# Designing a Minibinder Against a Peanut Cystatin-Domain Protein

A lone tryptophan, the only one in the target, sits on an exposed strand. It is broad, aromatic and mostly greasy, with one polar N-H group, and its neighbors on the sheet mix oily side chains with glutamines, a histidine and a glutamate. A binder here must therefore satisfy both greasy and polar surfaces.

The target is a cystatin domain-containing protein from *Arachis hypogaea*, the peanut; the chain shown may be one domain of it. The binder is a minibinder of 89 residues. Every structure and every outcome below is computed, not measured in a laboratory.

Target sequence: MATPSTEIIGGWNVIKDLSSPTVTEVAIFAIEKGSTDLKLERVLHGQSQVVSGFQYLLVLSATTGNESNKYLAIVLQPANKESELIFFAPYLI

Starting design: DKEIKKEIAKVLKKKLKKTKNKKIKKAIKAAIAALENKEFEKKAKKILKKKAKKENDKKVKRYVILFIIILENENPFIKHAFLKYLAAQ

The tryptophan is the target's W12. In the starting model, the binder meets the sheet with helix 4, helix 5 and the loop between them. On helix 4, the binder's I69 covers the target's W12 and I74, E72 hydrogen-bonds to W12 and Q49, R62 and I65 lie against I86, and L66 meets F87. In the loop, the binder's N73 hydrogen-bonds to the target's Q47. On helix 5, the binder's I78 touches L57, F82 fills a greasy patch of L72, I74 and F87, A81 rests on Y91, and Y85 reaches F87 and A89.

## 1. N73H + F82L

What happens to the starting design, the best design so far, when a loop asparagine becomes histidine and a helix 5 phenylalanine becomes leucine?

Result: The pair is predicted to be harmful, so the starting design remains the best. Before the change, the binder's N73 hydrogen-bonds to the target's Q47, and F82 packs against L72, I74 and F87. The variant has no reliably modelled interface, so its new contacts cannot be read. Leucine lacks phenylalanine's aromatic ring and may fill the greasy patch less well, but the two mutations are not separated.

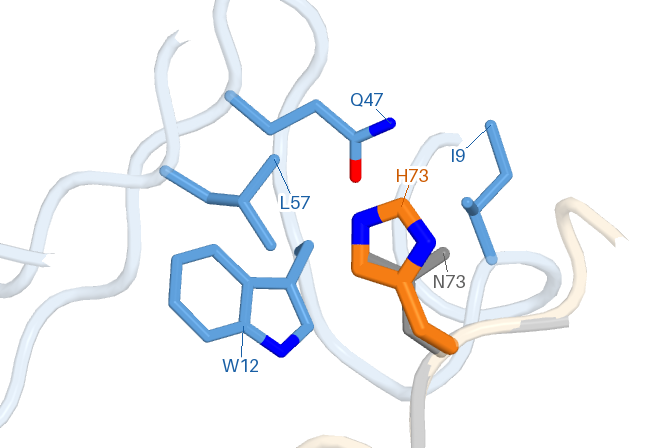
Close-up of N73H near the target's I9, W12, Q47 and L57, with the old side chain gray, the new one orange and the target's residues blue. In every panel, a dashed line is a polar contact in that particular model; the text follows the consensus of the predictions, so the two can differ.

## 2. K61R + I69V

On helix 4, what if a lysine becomes arginine while an isoleucine becomes the slightly smaller valine?

Result: Predicted affinity rises by a large margin, and this variant becomes the best design so far. The binder's K61 hardly contacts the target's E84, whereas R61 forms a salt bridge with it. V69 keeps the contacts of I69, on the target's W12 and I74. The new pairing of opposite charges is a likely contributor, though the mutations arrive together and neither can claim the gain.

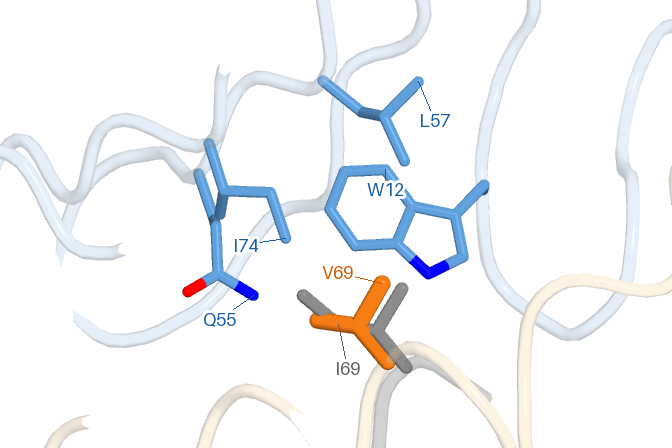
Close-up of I69V near the target's W12, Q55, L57 and I74.

## 3. N75T

In the loop between helices 4 and 5, what does threonine do in place of asparagine?

Result: N75T alone is predicted to stabilize the complex greatly, and it is carried forward as the new best design so far. The binder's N75 makes little contact with the target's H45 and Q47; T75 hydrogen-bonds to Q47. Nearby, the binder's N73 now also packs against W12, F77 against H45, and F82 against L57. A small polar side chain probably suits this glutamine, although asparagine is polar too, so polarity alone does not explain the gain.

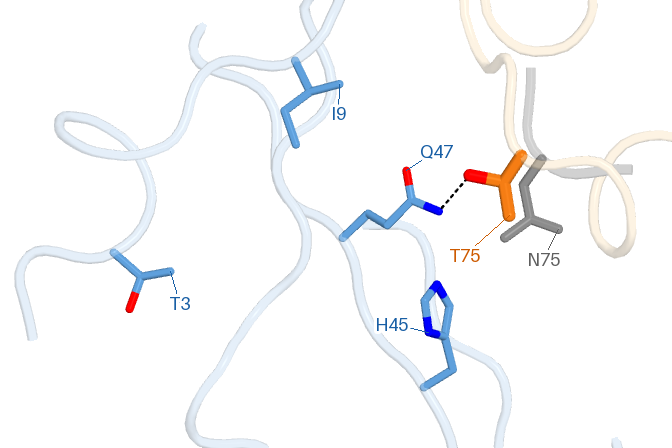
Close-up of N75T near the target's T3, I9, H45 and Q47.

## 4. R62K

Does it matter which positively charged side chain sits at position 62 of helix 4?

Result: Predicted affinity falls, and the best design so far is unchanged. In that design, the binder's R62 packs on the target's E84 and I86 and forms a salt bridge with E84. K62 still lies on I86 and hydrogen-bonds to the backbone of L85, but the salt bridge is gone. Losing that charge pairing probably costs more than the new hydrogen bond returns.

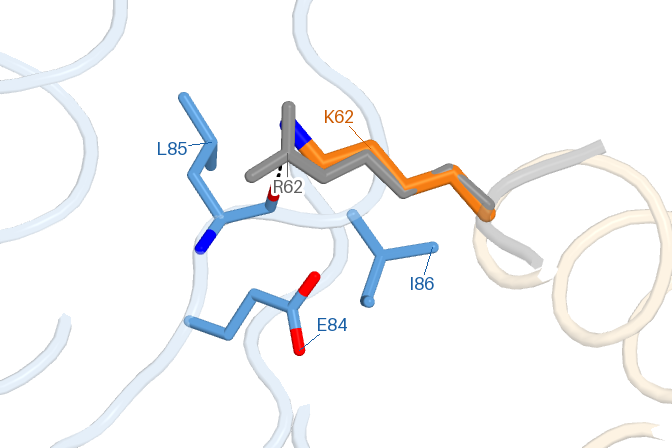
Close-up of R62K near the target's E84, L85 and I86.

## 5. R62K + A81S

What if the same lysine is joined by a serine in place of alanine on helix 5?

Result: This variant is predicted to destabilize the complex, so it is not carried forward. K62 again gives up the salt bridge with the target's E84, while still touching E84 and I86 and hydrogen-bonding to the backbone of L85. The binder's S81 rests on Y91 just as A81 does, but F82 no longer packs on L57. Since R62K is harmful by itself, the lost charge pairing may account for the drop, with no need to blame serine.

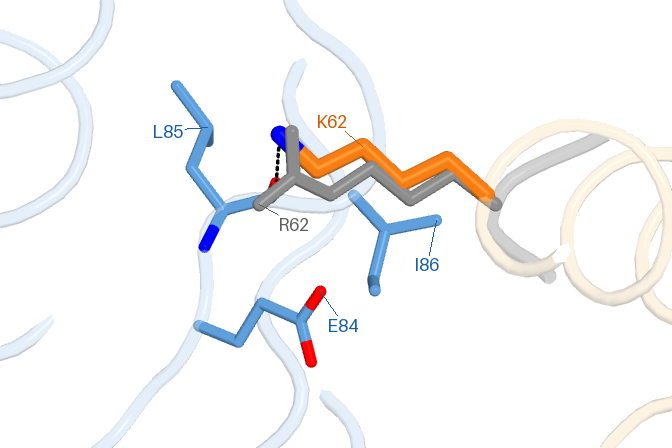
Close-up of R62K, from the variant that also carries A81S, near the target's E84, L85 and I86.

## 6. A81S

And serine at position 81 on its own?

Result: The mutation is predicted to be harmless: affinity stays about where it was, and the best design so far is kept. Both the binder's A81 and S81 pack on the target's Y91. Serine is nearly as small as alanine, so this spot probably tolerates the added hydroxyl group.

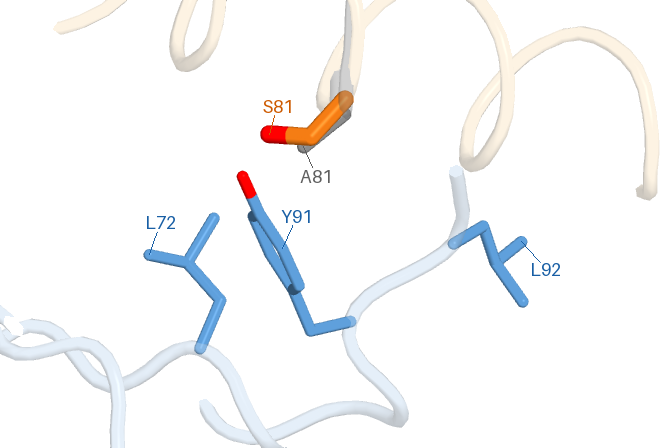
Close-up of A81S near the target's L72, Y91 and L92.

## 7. E72Y + I78A

Can tyrosine replace glutamate at the end of helix 4 while alanine replaces isoleucine on helix 5?

Result: Predicted affinity decreases sharply, leaving the best design so far in place. There, the binder's E72 hydrogen-bonds to the target's Q49, and I78 packs on L57. The variant's own interface is not modelled reliably enough to read. Tyrosine removes a charge and alanine removes greasy bulk; either could hurt, and this test cannot tell them apart.

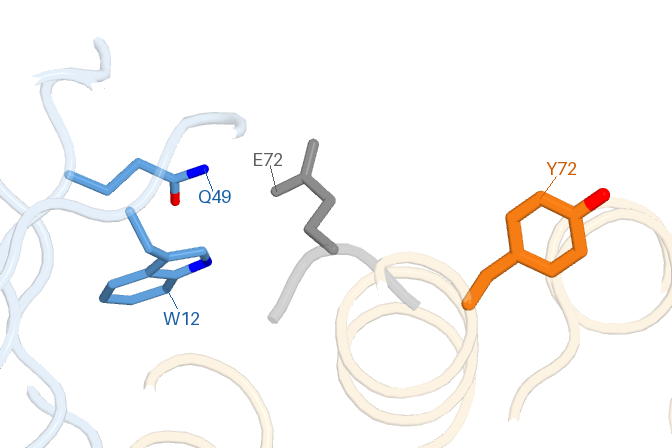
Close-up of E72Y, with the variant laid onto the earlier design's pose, near the target's W12 and Q49.

## 8. E72A

What if position 72 simply loses its acidic side chain and becomes alanine?

Result: E72A is predicted to be strongly harmful, and the best design so far stands. The hydrogen bond from the binder's E72 to the target's Q49 disappears, and A72 has only a faint contact with W12. The binder's R62 also loses its packing on E84, and F82 its packing on L57, while F77 gains a contact with Y91. Alanine's side chain cannot hydrogen-bond, which probably leaves the glutamine poorly served.

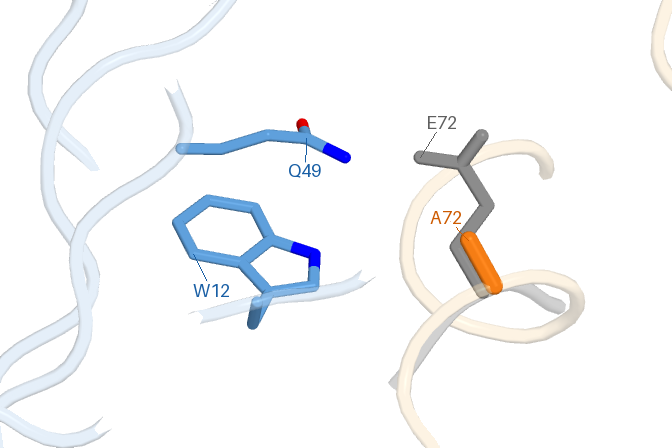
Close-up of E72A near the target's W12 and Q49.

## 9. I65V + A81L

How does the interface respond to a trimmed greasy residue on helix 4 and an enlarged one on helix 5?

Result: Together they are predicted to destabilize the complex severely, so neither is kept. Yet V65 still packs on the target's I86, as I65 does, and L81 still packs on Y91, as A81 does. The recorded loss is elsewhere: the binder's F82 no longer touches L57. Leucine's extra bulk may crowd position 81, but the contacts do not settle which mutation is responsible.

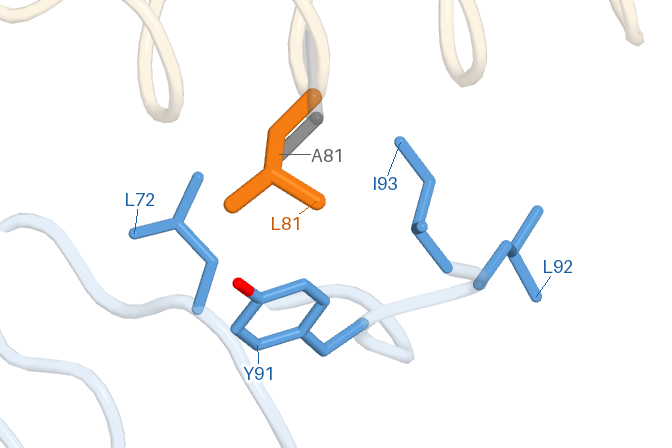
Close-up of A81L near the target's L72, Y91, L92 and I93.

## 10. R62K + F77I

With lysine at position 62, what does isoleucine do in place of phenylalanine at the start of helix 5?

Result: Predicted affinity holds roughly level, and the best design so far stays as it is. K62 loses the salt bridge with the target's E84 but keeps its packing on E84 and I86 and hydrogen-bonds to the backbone of L85. The binder's F77 packs on H45, whereas I77 packs on I93, which A81 now touches as well. Greasy contact with I93 may offset the lysine's cost, but F77I is not tested alone.

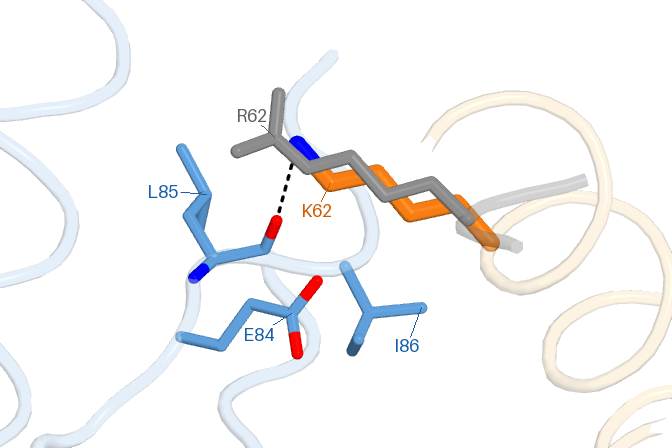
Close-up of R62K, from the variant that also carries F77I, near the target's E84, L85 and I86.

## 11. I78T

Will helix 5 accept threonine, similar in shape but more polar, instead of isoleucine at position 78?

Result: No; a large fall in affinity is predicted, and the variant is set aside. T78 still packs on the target's L57, as I78 does, but the binder's F82 loses its own contact with L57, while F77 gains one with Y91. Threonine is less greasy than isoleucine, a likely handicap beside a leucine.

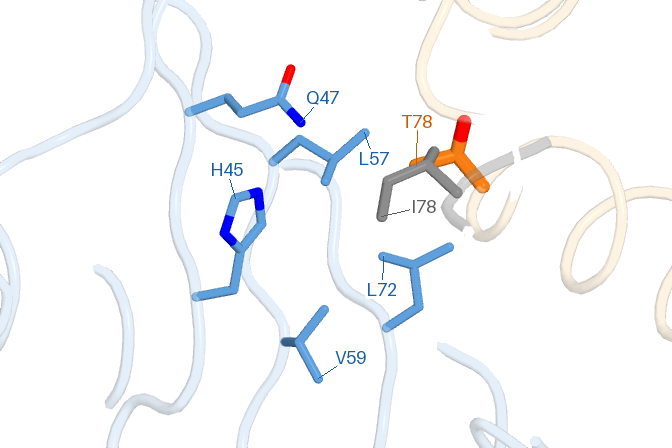
Close-up of I78T near the target's H45, Q47, L57, V59 and L72.

## 12. R61H + F82S

What follows when histidine replaces the arginine at position 61 and serine replaces the phenylalanine at position 82?

Result: The combination is predicted to be very harmful, and the best design so far does not change. It puts at risk the binder's R61 salt bridge with the target's E84 and the F82 packing on L57, L72, I74 and F87. No dependable interface is modelled for the variant. Small, polar serine is a poor match for a greasy patch, although the histidine may share the blame.

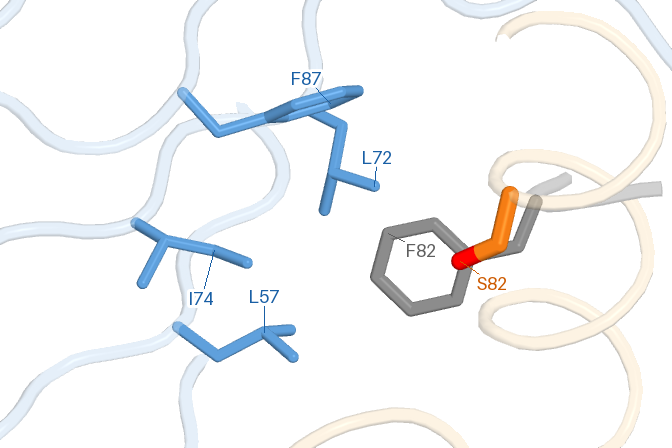
Close-up of F82S near the target's L57, L72, I74 and F87.

## 13. L66V

Is a slightly smaller greasy side chain enough at position 66 of helix 4?

Result: Predicted affinity decreases, so leucine stays. V66 still packs on the target's F87, as L66 does, but the surroundings shift. The binder's R62 moves to F87 and gives up its packing on E84 and I86 along with its salt bridge to E84; I78 gains a contact with H45. Valine's smaller size may be what unsettles the neighboring arginine.

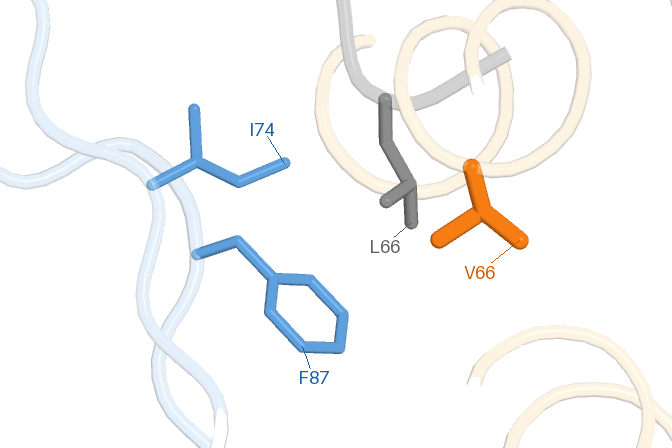
Close-up of L66V near the target's I74 and F87.

## 14. T75Y

If threonine occupies the loop at position 75, could a much larger tyrosine do so too?

Result: T75Y is predicted to destabilize the complex strongly, and the best design so far keeps its threonine. T75 hydrogen-bonds to the target's Q47; Y75 packs on I9 and V14 instead. The binder's R62 also loses its packing and salt bridge with E84, and N73 its packing on W12. Tyrosine is probably too bulky to take threonine's place beside the glutamine.

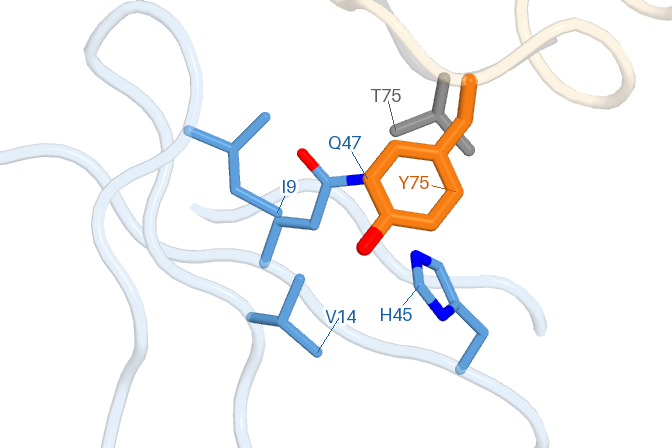
Close-up of T75Y near the target's I9, V14, H45 and Q47.

## 15. R62K + F77M

What about methionine at position 77, again alongside lysine at position 62?

Result: The variant is predicted to be harmful and is not carried forward. K62 repeats its pattern, losing the salt bridge with the target's E84 while hydrogen-bonding to the backbone of L85. M77 gives up the H45 packing of F77 and only grazes Y91 and I93; the binder's F82 also loses L57. R62K alone is already harmful, so methionine's own effect remains unclear.

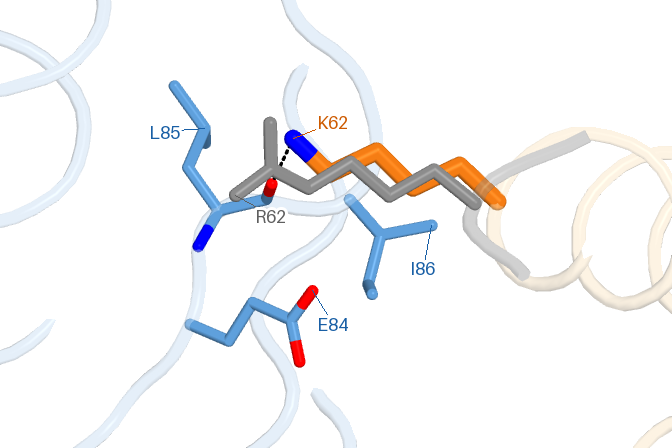
Close-up of R62K, from the variant that also carries F77M, near the target's E84, L85 and I86.

## 16. F77Y + A81R

On helix 5, what if phenylalanine gains a hydroxyl group as tyrosine, and alanine becomes a long, charged arginine?

Result: Predicted affinity drops steeply, and the best design so far remains in place. Y77 hydrogen-bonds to the target's H45, where F77 packs, and R81 still packs on Y91. The binder's F82, however, loses its contact with L57. Arginine's size may be a problem at position 81, but the mutations are not separated.

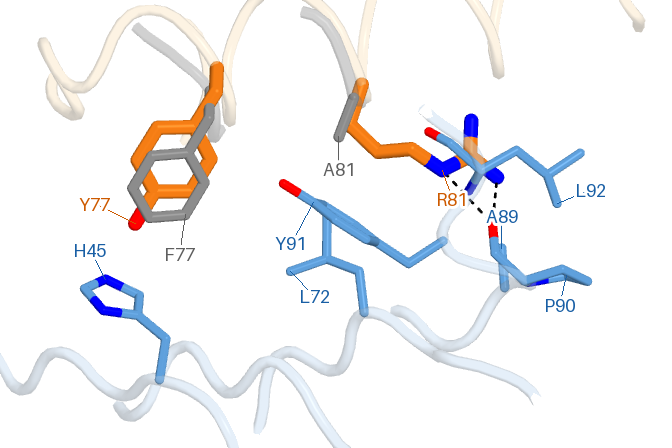
Close-up of A81R and F77Y near the target's H45, L72, A89, P90, Y91 and L92.

## The final design

The best design overall is the one reached with N75T, which also carries K61R and I69V. It is predicted to bind far better than the starting design.

Final design: DKEIKKEIAKVLKKKLKKTKNKKIKKAIKAAIAALENKEFEKKAKKILKKKAKKENDKKVRRYVILFIVILENETPFIKHAFLKYLAAQ

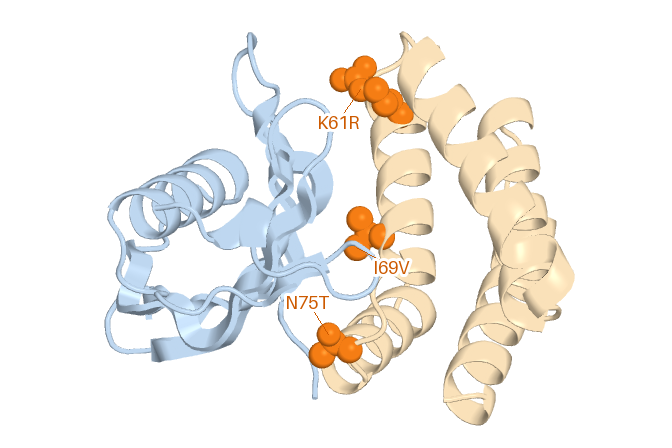
The whole final complex, with the target pale blue, the binder pale orange and the side chains that differ from the start shown as orange spheres.

## What this target wants from a binder

At the target's acidic edge, E84, the predictions favor arginine. R62 is the clearer case, since lysine there is harmful by itself; R61 arrives with I69V, so its share of that gain is uncertain.

Around the glutamines, they favor modest polar side chains: threonine at 75 for Q47 and glutamate at 72 for Q49. Asparagine and tyrosine both do worse at 75, and alanine does much worse at 72.

Against the greasy surface, they favor isoleucine at 78 and leucine at 66, as the single mutations to threonine and valine show. Phenylalanine at 82 looks important too, though its replacements were tested only in pairs. Valine at 69 covers W12 and I74 within a successful pair.

Beside Y91, position 81 accepts alanine or serine; larger residues appear only in failing pairs, so avoiding them is a cautious suggestion. Position 77 is the least settled: phenylalanine is kept, and isoleucine may be workable. Above all, the predictions favor matching charge with charge and grease with grease, without adding bulk where a small side chain already fits.